Fitting a minibinder to a HARE-type helix-turn-helix domain

A surface that mixes aromatic rings, asparagines and positively charged side chains poses an awkward problem: a binder has to cover the greasy parts while replacing the water it strips from the polar ones. The target here, an HTH HARE-type domain-containing protein from Bacillales, offers such a surface to a 79-residue minibinder. All structures and binding effects below are computed predictions, not measurements.

Target sequence: MQEEFKLNEQTLKFIIDFERGVESGKCFTIQELVDIFKTSHFHKAKFDTYKKTPNNSMWYAIRRSENWIKVKNGGTYMKK

Starting binder: SEKEENLKVSGFLISLVDEAEDLMENASPENRRILKRLIAIVEYLVAIDEYEGLVEAKRAVLEEARKVVDIIKAEQANQ

Here is the predicted structure of the unmutated complex.
């Protein structure tokens, strides 16, 4: 089995790293997190060719993190 | 396009998860278990399509999951 960078793994690694610098109570939308992810070293150019959007991957990643909580409907998450 | 369709269907699935989570606050133990399982299935389906869109599978799941959520929503609105 070939090893490769996977979008779901990279967004999760991004969230784990990014949250370390986020003050408790700060809120972000999924789109804001995706925009920041695209400027980070976790983003790889090949992800732009995928049919899957990074938004879905980021949504999945942040929901697996125990350090974020959904605030109201609309895809906004708060750093605990 | 296929990418646009995948994004749209995934958006509906994500919105359904938001609805399911809102319903869990006041759900019976049985309905909470159903909603938790539905959420897990949808999360996985949204997550696994790194290379292919899985649009048809997503549509099929959306159709069935919508029915389940709407039934529980109606039950809670009545009592």
């Amino acid at each position: 089995m070939q090893e490769e960078f996977k979008l779901n793994e990279q967004t999760l690694k991004f969230i784990i790293d990014f949250e370390r610098g986020v003050e408790s109570g700060k809120c972000f939308t999924i789109q804001e997190l995706v925009d920041i992810f695209k400027t980070s070293h976790f983003h790889k150019a090949k992800f732009d060719t995928y049919k899957k959007t990074p938004n879905n991957s980021m949504w999945y990643a942040i929901r697996r993190s125990e350090n974020w909580i959904k605030v109201k409907n609309g895809g906004t998450y708060m750093k605990k | 396009s296929e990418k646009e369709e995948n994004l749209k269907v995934s958006g509906f699935l994500i919105s359904l998860v938001d609805e399911a989570e809102d319903l869990m606050e006041n759900a019976s133990p049985e309905n909470r278990r159903i909603l938790k399982r539905l959420i897990a299935i949808v999360e996985y389906l949204v997550a696994i399509d790194e290379y292919e869109g899985l649009v048809e599978a997503k549509r099929a799941v959306l159709e069935e999951a919508r029915k389940v959520v709407d039934i529980i929503k109606a039950e809670q609105a009545n009592q």

The binder's first two helices lie against target Trp59, with the second also reaching Tyr60, and the loop after them meets the target's Tyr50 to Lys52 stretch. Each trial mutates the running best, initially the starting binder, and its mutations are carried forward only if it ranks higher.

What does Glu43→Gln do to a second-helix residue that rests on target Trp59 and Tyr60 and forms a salt bridge with Arg63?

Result: The design ranks about the same, so Glu43 stays. Glutamine still touches both rings and hydrogen bonds to target Arg63, suggesting that the charge itself is dispensable.

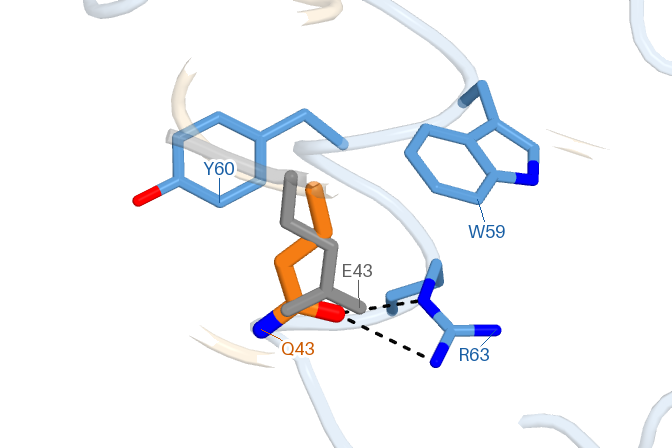
Glu43→Gln beside target Trp59, Tyr60 and Arg63, with the old side chain gray, the new one orange and target residues blue. Each close-up shows one of several predicted models, with close polar atoms joined by dashes; the text counts only contacts that most of the models share.

Binder Leu13, on the first helix, has no lasting contact with the target. What comes of Leu13→Gln?

Result: This ranks higher and becomes the running best. Gln13 hydrogen bonds to target Asn56, which a leucine side chain cannot do, and that probably explains the gain.

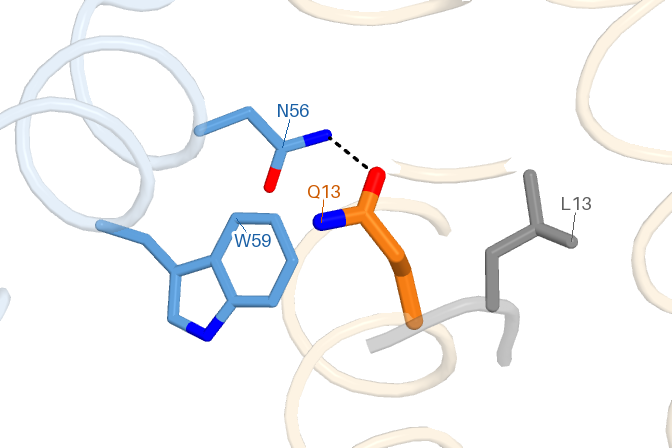
Leu13→Gln with target Asn56 and Trp59.

Nearby, binder Ser10 hydrogen bonds to target Asn56, while Gly11 has no regular partner. How does Ser10→Asp + Gly11→Glu fare?

Result: The pair scores about level with the running best and is dropped. Asp10 hydrogen bonds to target Thr53 and leans on Asn56, perhaps an even trade, while binder Glu11 stays unengaged.

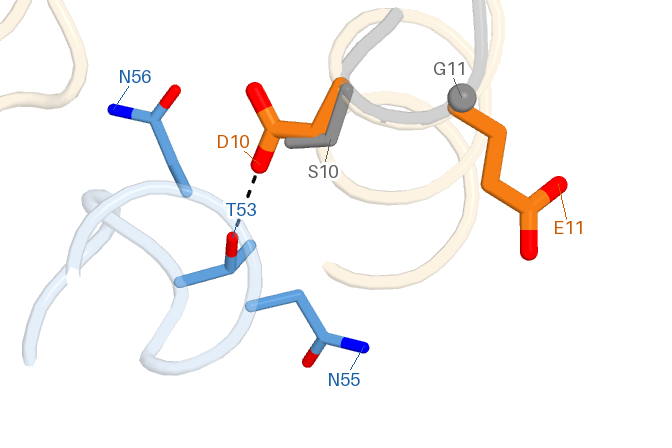
Ser10→Asp + Gly11→Glu with target Thr53, Asn55 and Asn56.

In the binder's loop, Tyr51 lies against target Tyr50, hydrogen bonds to Glu4 and pairs backbone to backbone with Lys51. What about Tyr51→Leu?

Result: A much weaker binder is expected. Leu51 holds none of those contacts, so the side chain may help set the loop where the backbones can pair.

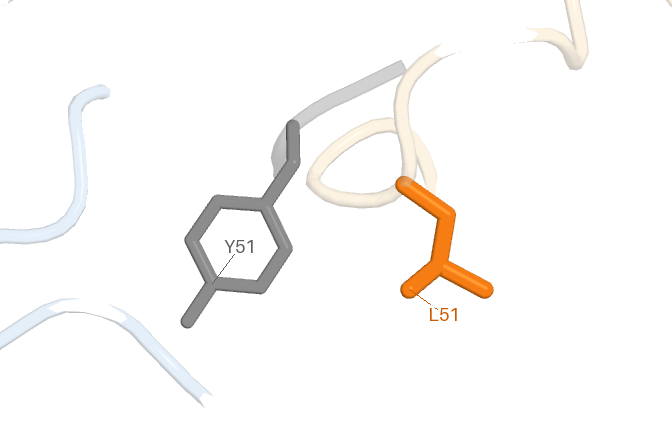
Tyr51→Leu, with the old binder overlaid on the new pose.

Binder Asp22, in the first helix, forms a salt bridge with target Lys70. Binder Glu50, in the loop, touches target Lys6 and Leu7 and hydrogen bonds to the backbone of Leu7 and Asn8. Where does Asp22→Glu + Glu50→His land?

Result: The ranking hardly moves, and neither is kept. Glu22 hydrogen bonds to target Asn73, and His50 retains only target Lys6. The contacts don't explain why the losses cost so little.

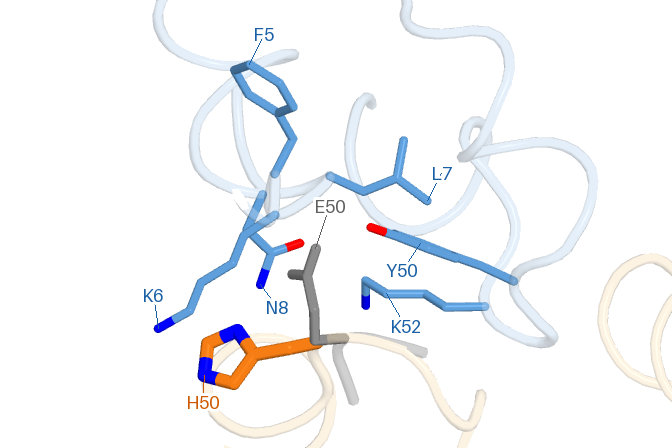
Glu50→His with target Lys6, Leu7, Asn8 and their neighbors.

On the second helix, binder Ala47 touches target Tyr60, and its backbone hydrogen bonds to Asn8. What happens with Ala47→Ile?

Result: It scores far below the running best. Ile47 still meets target Tyr60 but loses the bond to Asn8, possibly because its branched bulk holds the backbone away.

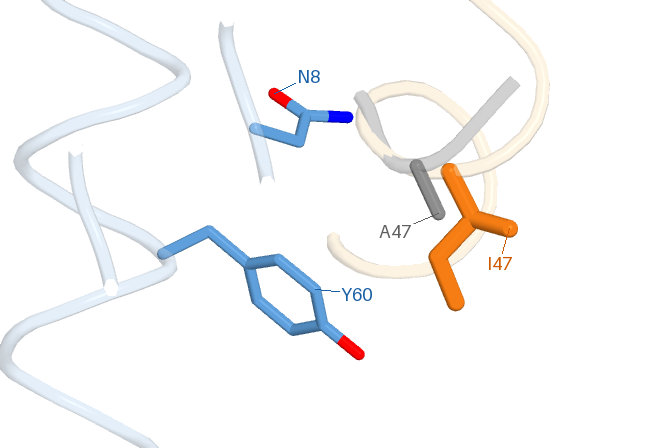
Ala47→Ile with target Asn8 and Tyr60.

How does Glu43→Arg + Tyr51→Lys perform, replacing the binder's partners for target Arg63 and Tyr50?

Result: The design ranks lower. Binder Lys51 preserves backbone pairing and contact with target Tyr50, while Arg43 leaves target Tyr60 and sits near Arg63. Charge repulsion is plausible, though neither mutation is tested alone.

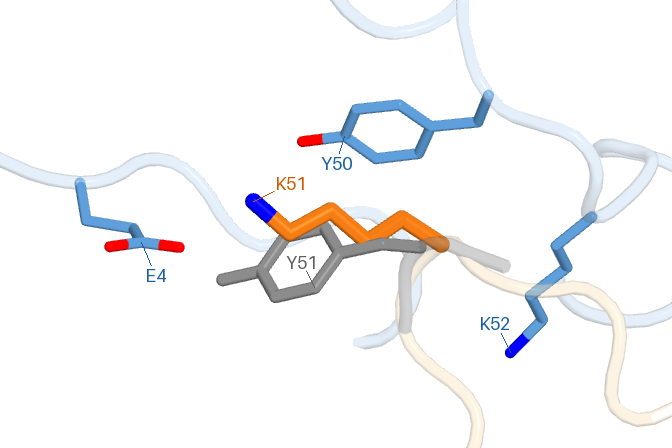
Tyr51→Lys with target Glu4, Tyr50 and Lys52.

What does Ser10→Asp + Tyr51→Asp do, at the binder positions facing target Asn56 and Tyr50?

Result: It scores above the running best, and both mutations are kept. Asp10 again bonds to target Thr53. Asp51 touches target Met1 and Tyr50 and pairs with the backbone of Lys51 and Lys52, while binder Asp49 gains a salt bridge to that Lys52. An acidic loop probably suits these lysines, although Asp51 cannot be given sole credit.

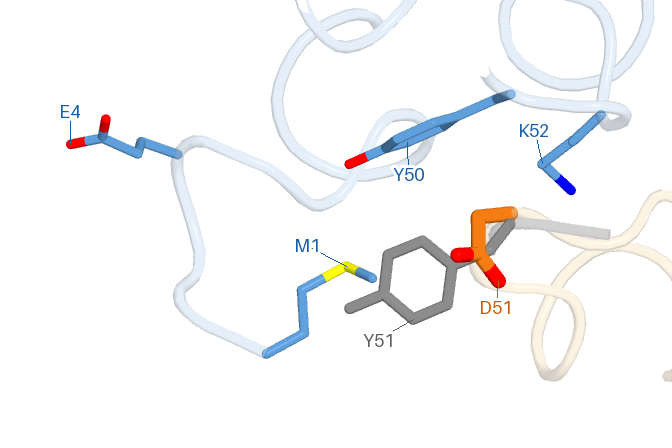
Tyr51→Asp with target Met1, Glu4, Tyr50 and Lys52.

With binder Asp10 bonded to target Thr53, and Asp49 paired with target Lys52, what follows from Asp10→Tyr + Asp49→Leu?

Result: This ranks far lower, and no reliable binding arrangement emerges. Removing both polar links may be responsible, but the new contacts cannot be read.

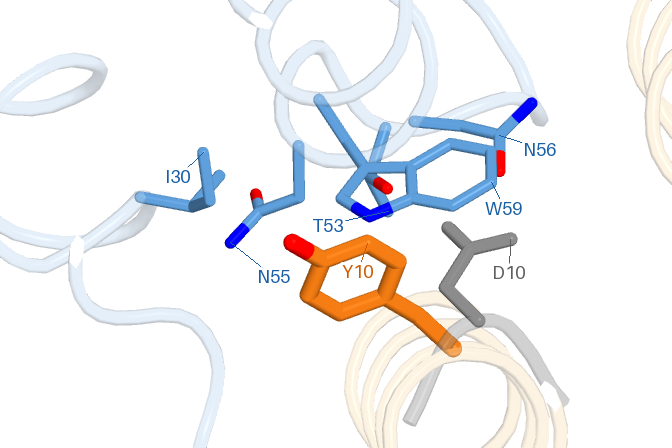
Asp10→Tyr with target Ile30, Thr53, Asn55, Asn56 and Trp59.

Binder Arg37, on the second helix, makes no consistent contact with the target. What is the effect of Arg37→Glu?

Result: Predicted binding is essentially unchanged, and Arg37 remains. Glu37 finds no partner either, suggesting that negative charge needs the right location to matter.

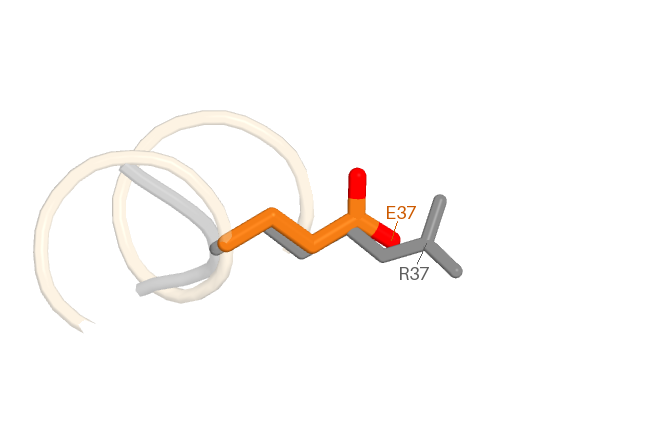
Arg37→Glu, with no target residue close enough to show.

Binder Gln13 bonds to target Asn56, and its neighbor Ile14 rests on target Trp59. How does Gln13→Trp + Ile14→Leu compare?

Result: This is expected to be a much weaker binder. Leu14 touches target Ile30 and Trp59, but Trp13 lies against target Asn56 without the hydrogen bond. Losing that bond fits the earlier gain from glutamine, though either mutation could contribute.

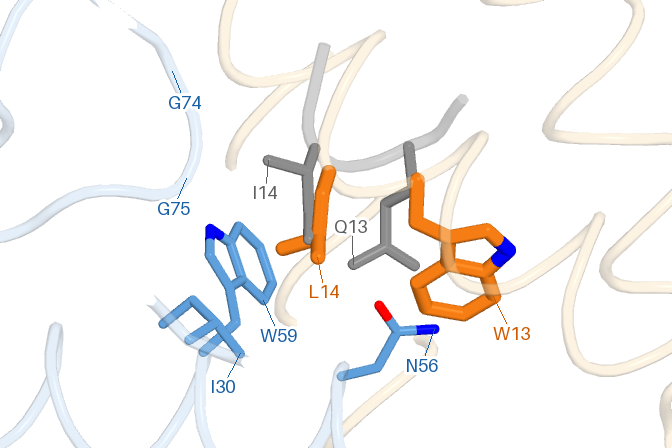
Gln13→Trp + Ile14→Leu with target Ile30, Asn56, Trp59, Gly74 and Gly75.

In the first helix, binder Asp18 lies against target Lys70, making a salt bridge and a backbone hydrogen bond. What does Asp18→Gly bring?

Result: The design ranks higher and takes over as the running best. Gly18 only grazes target Lys70, and binder Glu21 also loses its salt bridge to that lysine. The contacts don't account for the gain, and glycine usually destabilizes helices.

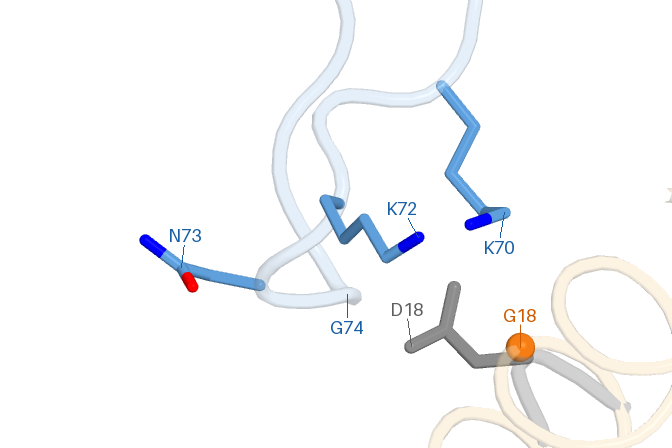
Asp18→Gly with target Lys70, Lys72, Asn73 and Gly74.

Binder Gln13 now meets target Asn56 and Trp59, while binder Asp22 engages target Lys70 and Lys72. What about Gln13→Arg + Asp22→Gln?

Result: The pair scores far below the running best, and its placement on the target is uncertain. Adding a positive charge while removing a negative one may suit this basic surface poorly.

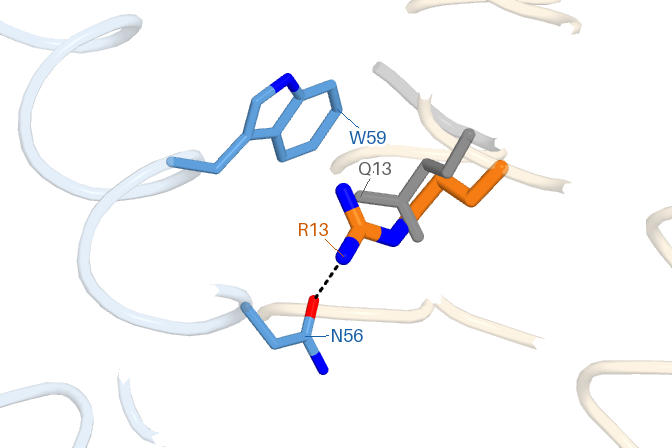
Gln13→Arg with target Asn56 and Trp59.

Binder Leu7, in the first helix, sits against target Thr53 and Asn55, and binder Glu43 still spans target Trp59, Tyr60 and Arg63. How does Leu7→Thr + Glu43→Asn do?

Result: It ranks much lower. Thr7 just brushes target Thr53, and Asn43 keeps only target Tyr60. Since glutamine is tolerated at position 43, lost reach at one or both sites seems likelier than lost charge.

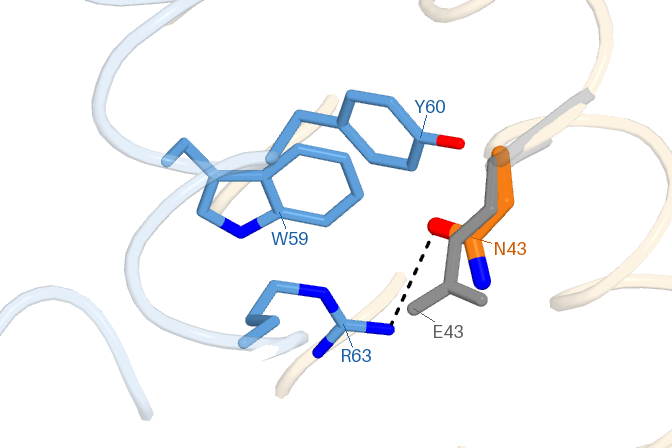
Glu43→Asn with target Trp59, Tyr60 and Arg63.

Binder Asp10 now hydrogen bonds to both target Thr53 and Asn56, while Val42, on the binder's second helix, skims target Trp59. What comes of Asp10→Arg + Val42→Tyr?

Result: Much weaker binding is predicted. Tyr42 bonds to target Asn56 and rests on Trp59, but binder Arg10 disengages, and binder Glu2 and Asn6 let go of target Lys51. Those losses may outweigh anything the tyrosine adds.

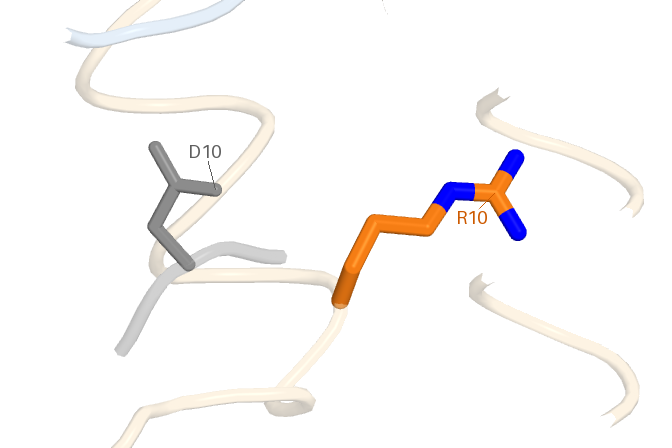
Asp10→Arg, with the old binder overlaid on the new pose.

What happens when Asp10→Ile alone replaces the binder's partner for target Thr53 and Asn56?

Result: The design scores far below the running best. Ile10 touches target Asn55 and Asn56 without hydrogen bonding, and binder Asp49 loses its salt bridge to target Lys52. This spot appears to prefer a small polar side chain.

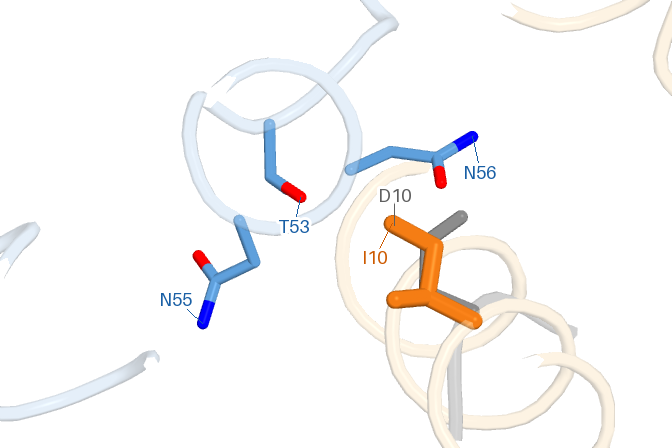
Asp10→Ile with target Thr53, Asn55 and Asn56.

The overall best carries Ser10→Asp + Leu13→Gln + Asp18→Gly + Tyr51→Asp. It ranks far higher than the starting binder, and its interface is predicted with confidence.

Final binder: SEKEENLKVDGFQISLVGEAEDLMENASPENRRILKRLIAIVEYLVAIDEDEGLVEAKRAVLEEARKVVDIIKAEQANQ

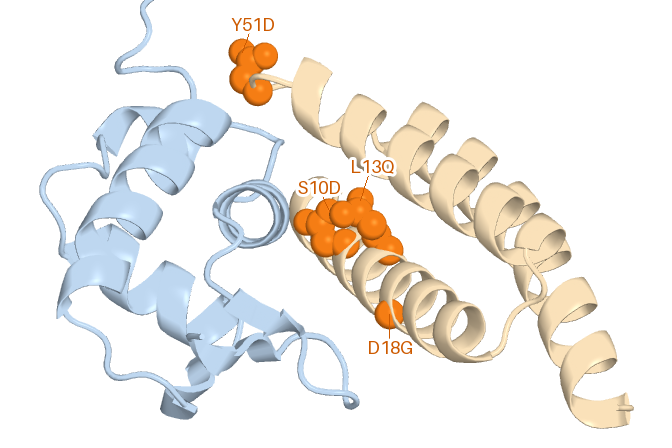
The final complex, with the target pale blue, the binder pale orange and side chains that differ from the start as orange spheres.

For this target, the predictions favor a hydrophobic center ringed by well-fitted polar groups. Binder Ile14, Val17 and Val46 cover target Trp59, while a small Ala47 sits by target Tyr60. Binder position 43 suits glutamate or glutamine, long enough to cross both rings and reach target Arg63. Around target Thr53 and Asn56, the preference is for a small hydrogen-bonding residue at binder position 10 and glutamine at 13. The favored loop, with Asp49 and Asp51, is acidic and pairs with the backbone of target Lys51 and Lys52. Salt bridges are not all needed, as the preference for glycine at binder position 18 suggests.

The predictions argue against isoleucine at binder positions 10 and 47 and leucine at 51. Less certainly, because these mutations come in pairs, they also disfavor added positive charge at the interface, bulky residues at 13, and shorter side chains at 7 and 43.